User: How does a small helical protein grip a surface that mixes aromatic and aliphatic side chains with threonines and arginines? That is the problem at this site on a phage head completion protein from Butyricimonas.

Target, possibly a single domain: MGKINIGAFTDRITFLKAINSKGEMAQLHKQYVVLTTVFADVQVLPTNESIVEGNLIALEKIHVVTYTLPGVNTSCIIRWGSYDYNVSCIVHDKTRPFMELDAIKMLKDER

Starting minibinder: SDLDGLSDEEILERVLDDLRLVLKAFRAGDYAAVRRRAAEMEERYPEAEVAKIDLRHVRIILAEAARRQ

Co-folded model of the target and the binder:
């Protein structure tokens, strides 16, 4: 909220948006197009273990603060380093052109 | 221009490197350097080259620097 520090925007991230397959094969192939690349403040969130049955699954979550960007919604993914993250929520600052996002790391099989 | 012969990826890297320096100057409170470097970026990267990077955030940084002077 009030502690947006653009000097901390030291992480390079890329927003991508899924597009529908044009083919008639009906096979599920997601294609992504790059929307933009920006600097942002990326924090890896501490995750609570939420697994029953004794198996711990801790999906990496990130909290991202960056500029409000047209076309970014929860259907986008964030590419940061070697990994992609599904955007799970977006909050826009009420008075300044910034937004905050939470995103959850994508597993390789989700591609 | 100075960008002739560079791939899109090389131009992106240069834009991001320059922007990193703008942000570093901003963090240090050196708002004169912010203004100078931002103006250099606006001259260095014509609109055809910036289609892949939205330089609007440079102007956001400029506005914040002006607010803090």
């Amino acid at each position: 909220m009030g502690k947006i520090n653009i000097g901390a925007f030291t992480d390079r991230i890329t927003f991508l948006k899924a597009i529908n397959s044009k083919g008639e094969m009906a096979q599920l192939h997601k294609q992504y197009v790059v929307l933009t690349t920006v600097f942002a403040d990326v924090q890896v969130l501490p995750t609570n273990e939420s697994i029953v049955e004794g198996n711990l699954i801790a999906l990496e979550k990130i909290h991202v603060v960056t500029y409000t960007l047209p076309g970014v919604n929860t259907s986008c993914i964030i590419r940061w380093g070697s990994y992609d993250y599904n955007v799970s929520c977006i909050v826009h600052d009420k008075t300044r052109p910034f937004m905050e996002l939470d995103a959850i790391k994508m597993l390789k099989d989700e591609r | 221009s100075d960008l002739d012969g560079l791939s899109d990826e090389e131009i992106l890297e240069r834009v991001l490197d320059d922007l990193r320096l703008v942000l570093k100057a901003f963090r240090a409170g050196d708002y004169a350097a912010v203004r100078r470097r931002a103006a250099e970026m606006e001259e260095r990267y014509p609109e055809a080259e910036v289609a892949k990077i939205d330089l609007r955030h440079v102007r956001i940084i400029l506005a914040e620097a002006a607010r803090r002077q």

Reply: It has to cover the nonpolar groups while leaving polar ones with partners or water, and this binder uses its first and third helices. All structures and binding changes here are computed, and none is confirmed by measurement. Each design edits the template, meaning the best binder so far.

User: Binder L23, in helix 1, rests against target F39. Does L to Y at position 23 gain or lose affinity?

Reply: It loses predicted affinity, so the template stands. No reliable bound arrangement emerges, though tyrosine may be too bulky here.

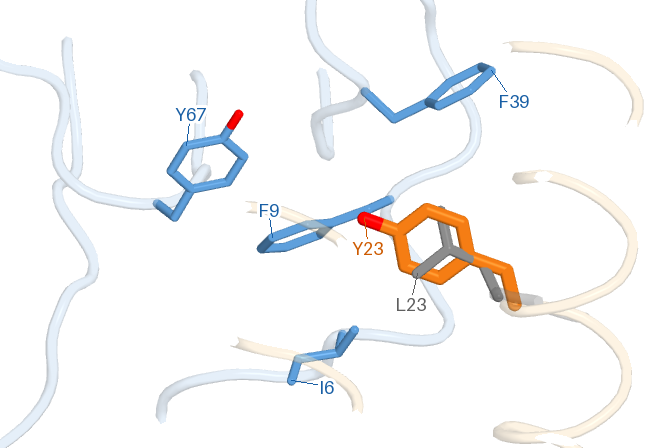
L to Y at position 23, with the old side chain gray, the new one orange, and target I6, F9, F39 and Y67 blue. The close-ups each come from a single predicted structure, whose polar contacts are dashed; some don't hold up in repeat predictions, and the text doesn't count them.

User: Consider R to L at position 68, in helix 3, where arginine has no lasting target contact. Does it raise, lower or preserve binding?

Reply: It raises predicted binding greatly, and this design becomes the template. Leucine makes no lasting contact either, so the contacts do not explain the gain.

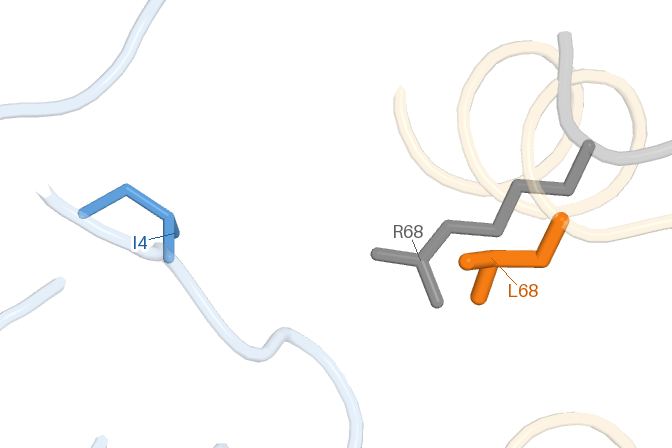
R to L at position 68, with target I4.

User: Binder E13, in helix 1, forms a salt bridge with target R12. Should E to Q at position 13 go into affinity maturation?

Reply: No; it seems to undermine modelled binding severely. Glutamine still hydrogen-bonds to R12 but is neutral, which suggests that the negative charge matters.

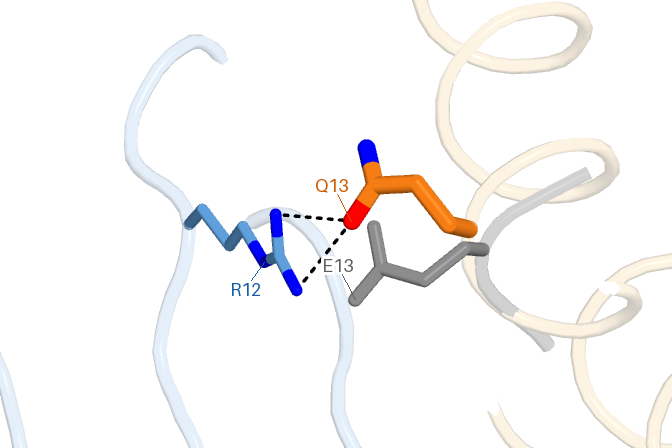
E to Q at position 13, with target R12.

User: Take R to Q at position 27, H to K at position 57 and I to L at position 60. The arginine, in helix 1, meets target G7 and T10. From helix 3, the histidine meets target V38 and Y67, and the isoleucine target Y67, P97 and F98. Is affinity gained or lost?

Reply: A large loss is predicted, with the binder's placement uncertain. Nonpolar packing may suffer, but no single edit can be blamed.

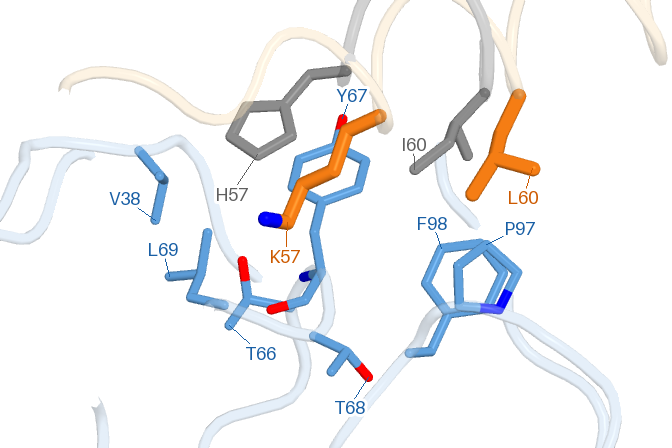
I to L at position 60 and H to K at position 57, overlaid on the earlier pose, with target V38, Y67, P97 and F98.

User: Consider E to D at position 13, R to M at position 20 and I to L at position 61. Binder E13 pairs with target R12, binder R20 lies on target F39 near that same positive charge, and binder I61 grazes target I6 and Y67. How does binding respond?

Reply: It falls sharply in the prediction, which yields no dependable complex. The shorter aspartate might reach R12 poorly, but its effect is not isolated.

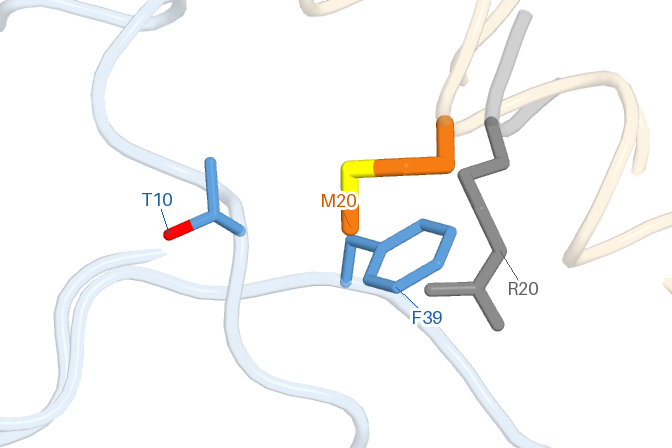
R to M at position 20, with target T10 and F39.

User: Binder L16, in helix 1, sits against target T37 and F39. Is L to F at position 16 worth keeping?

Reply: No; expected binding is far weaker. The ring touches target R12, T37, V38 and F39, but binder L23 loses its hold on F39. The extra bulk probably disturbs neighboring packing.

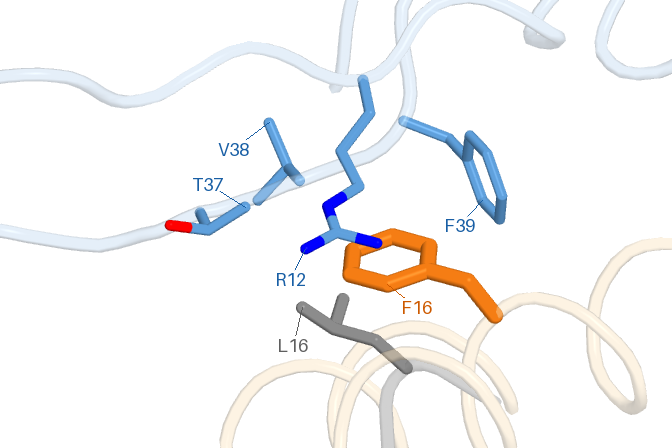
L to F at position 16, with target R12, T37, V38 and F39.

User: Binder R56, in helix 3, hydrogen-bonds to the backbone of target T68. Tell me whether R to F at position 56 gains or loses affinity.

Reply: It loses heavily in the prediction, and no clear binding mode appears. A phenylalanine side chain cannot donate that hydrogen bond, a plausible cause.

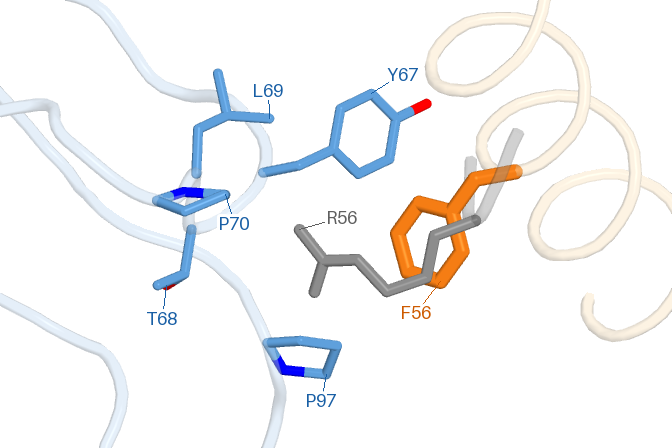
R to F at position 56, with target Y67, T68 and P70.

User: Consider E to D at position 13, L to F at position 19 and R to P at position 67. The old residues respectively pair with target R12, lean on target F39 and sit near the like-charged target R96. Does binding rise, fall or hold?

Reply: Computed binding falls steeply, without a trustworthy placement. Proline could remove a repulsion but also tends to break helices, and the edits' effects cannot be separated here.

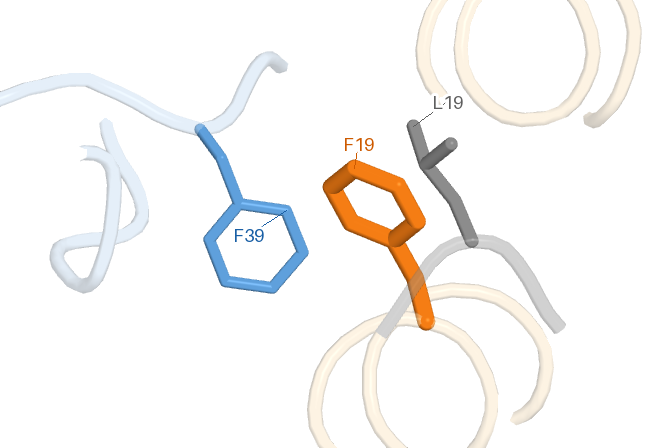
L to F at position 19, with target F39.

User: Binder R27 lies against target G7 and T10. Should R to I at position 27 go forward?

Reply: No; it seems to damage predicted binding badly, leaving the complex unresolved. Isoleucine may lack the reach and polar tip this spot needs.

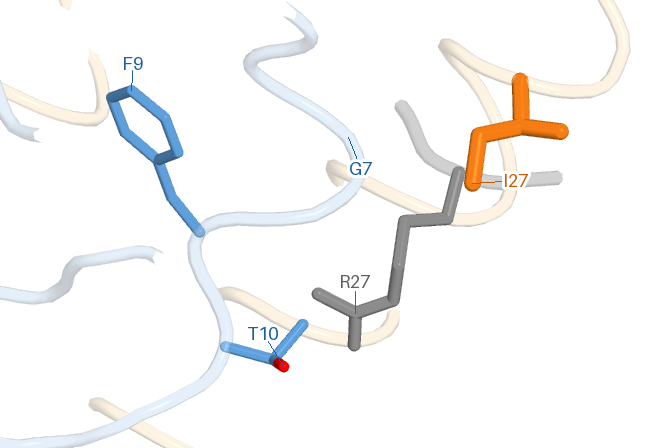
R to I at position 27, with target G7, F9 and T10.

User: Binder L19, in helix 1, contacts target F39. Does L to F at position 19 alone gain or lose affinity?

Reply: It loses a great deal of modelled affinity. Its new contacts are uncertain, but a rigid ring may not fit beside F39.

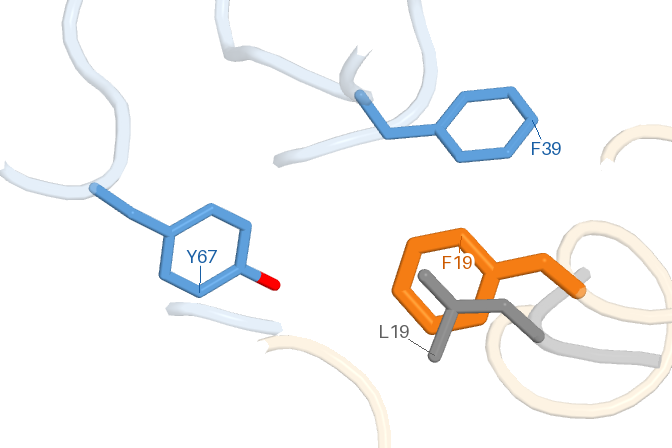
L to F at position 19, with target F39 and Y67.

User: Consider L to H at position 12, in helix 1, where leucine just brushes target T37. Does it raise, lower or preserve binding?

Reply: It raises predicted binding and joins the template. Histidine lightly touches target T36 and T37. A more polar residue may suit these threonines, though such faint contacts explain little.

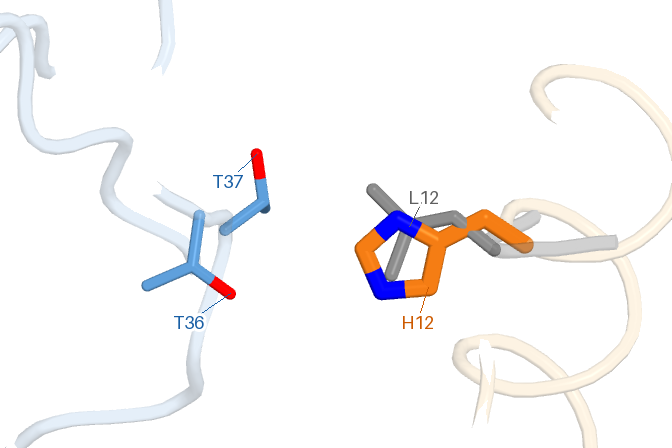
L to H at position 12, with target T36 and T37.

User: Binder A48 lies in a loop, without persistent target contact. Should A to S at position 48 go into affinity maturation?

Reply: It is optional; computed binding seems about the same, and the template keeps alanine. Serine likewise finds no steady partner on the target.

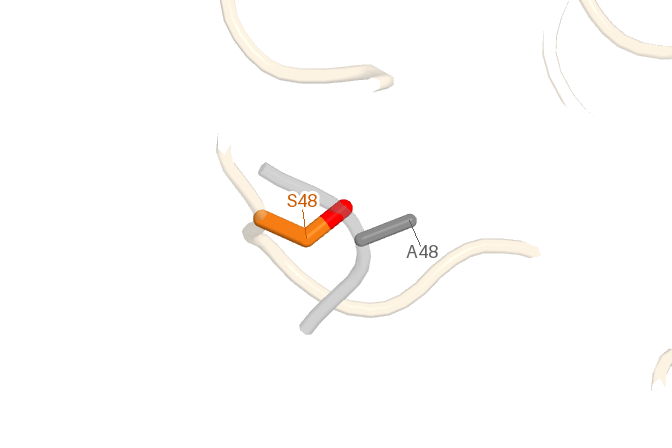
A to S at position 48, with no target residue near enough to draw.

User: Binder L23 still rests on target F39. Does L to F at position 23 gain or lose affinity?

Reply: It loses much of its predicted affinity, although the ring reaches target I6, F9, F39 and Y67. Since tyrosine also does poorly, aromatic bulk probably fits worse than leucine, however much it touches.

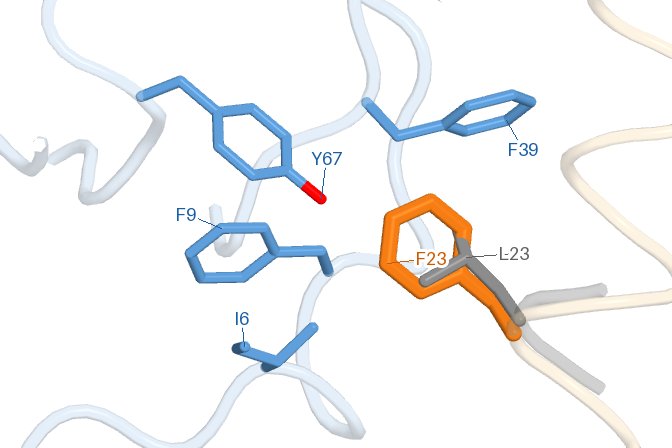
L to F at position 23, with target I6, F9, F39 and Y67.

User: Consider R to F at position 27, replacing the arginine beside target G7 and T10. What happens to binding?

Reply: It is predicted to drop sharply, with no convincing docked arrangement. As with isoleucine, a nonpolar group apparently cannot replace this long, charged side chain.

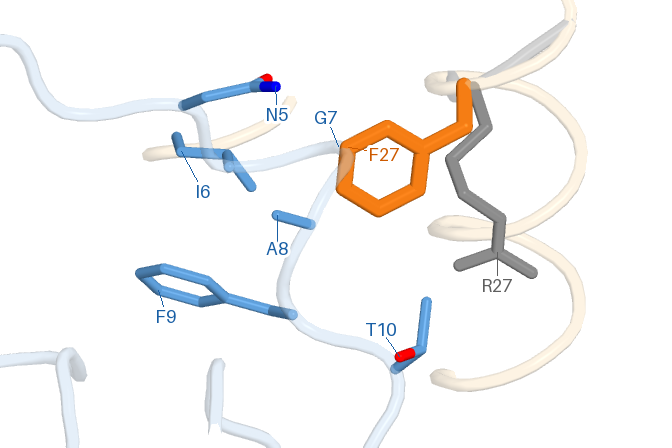
R to F at position 27, overlaid on the earlier pose, with target I6, G7 and T10.

User: Should E to D at position 13, L to R at position 23 and R to H at position 27 advance together? The old residues engage target R12, target F39, and target G7 and T10, respectively.

Reply: No; modelled binding is far poorer and the geometry uncertain. Arginine may be costly in a nonpolar patch, but any of these edits could contribute.

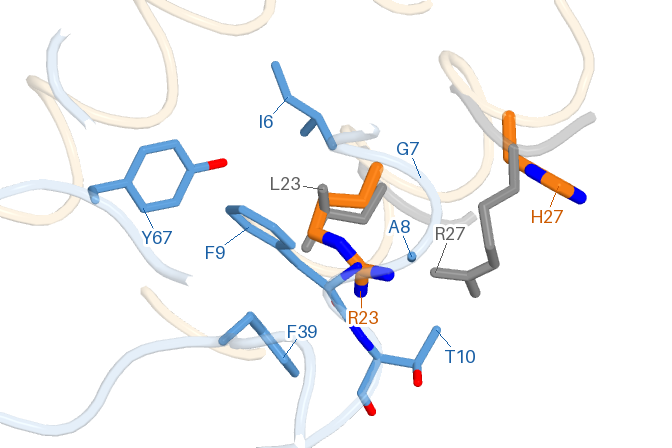
L to R at position 23 and R to H at position 27, with target G7, T10, F39 and Y67.

User: Take L to E at position 19, R to E at position 20 and D to Q at position 54. Binder L19 and R20 lie against target F39, while binder D54, in helix 3, skims target T37. Is affinity gained or lost?

Reply: It is predicted to rise, and this design becomes the template. Both glutamates keep contact with F39, and binder E20 forms a salt bridge with target R12. Binder Q54 hydrogen-bonds to target T36 and the backbone of T37. Elsewhere, binder D17 now pairs with R12 and binder I53 meets T36, while binder L16 leaves F39. Better charge matching and glutamine's longer reach probably help, though no edit can be credited alone.

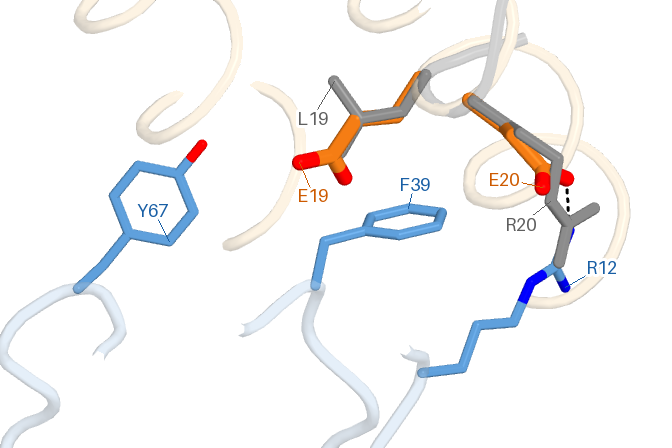
R to E at position 20 and L to E at position 19, with target R12, F39 and Y67.

User: Consider D to S at position 17, in helix 1, where aspartate has that salt bridge to target R12. Does it raise, lower or preserve binding?

Reply: It roughly preserves predicted binding, and the template keeps aspartate. Serine only grazes R12, and binder R27 loses a hydrogen bond to the backbone of target G7. Binder E13 and E20 may already supply enough negative charge.

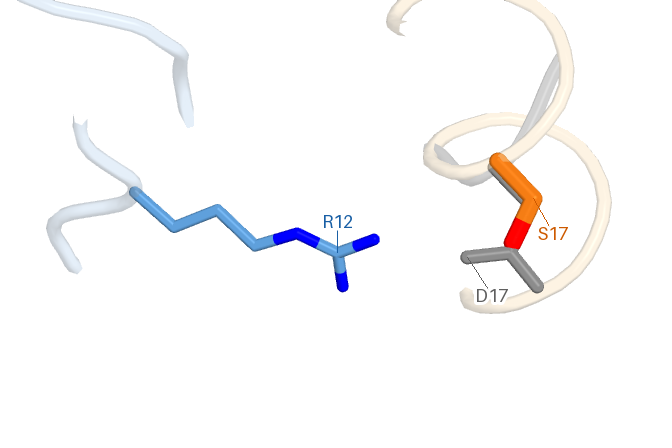
D to S at position 17, with target R12.

User: Which design is best overall?

Reply: The best carries R to L at position 68, L to H at position 12, L to E at position 19, R to E at position 20 and D to Q at position 54. It is predicted to bind far better than the start, with a confidently modelled interface.

Its sequence: SDLDGLSDEEIHERVLDDEELVLKAFRAGDYAAVRRRAAEMEERYPEAEVAKIQLRHVRIILAEAARLQ

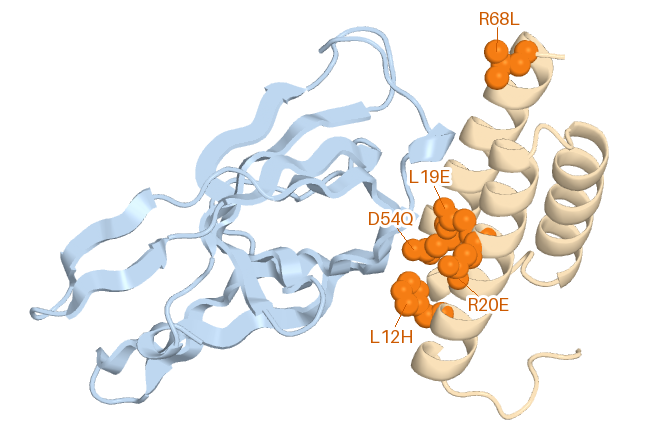
The final complex, with the target pale blue, the binder pale orange and side chains that differ from the start as orange spheres.

User: What does this target want from a binder?

Reply: The predictions favor acidic side chains around target R12, especially binder E13, with E20 alongside and D17 apparently dispensable. In helix 1 they also favor leucine at position 16 against target T37, leucine at 23 against target F39, and arginine at 27 by target G7 and T10.

In helix 3, they favor keeping binder R56, and the best model has binder Q54 hydrogen-bonding to target T36 and T37. Binder H57 and I60 cover target V38, Y67, P97 and F98, while binder F26 and E64 meet target I6, though these residues and Q54 are never tested singly. Binder L68 and H12 are favored despite little or no contact.

The predictions argue against aromatic rings at binder positions 16, 19, 23 and 56, nonpolar residues at 27, and losing the charge at 13. Around target F39, fit appears to matter more than added hydrophobic bulk.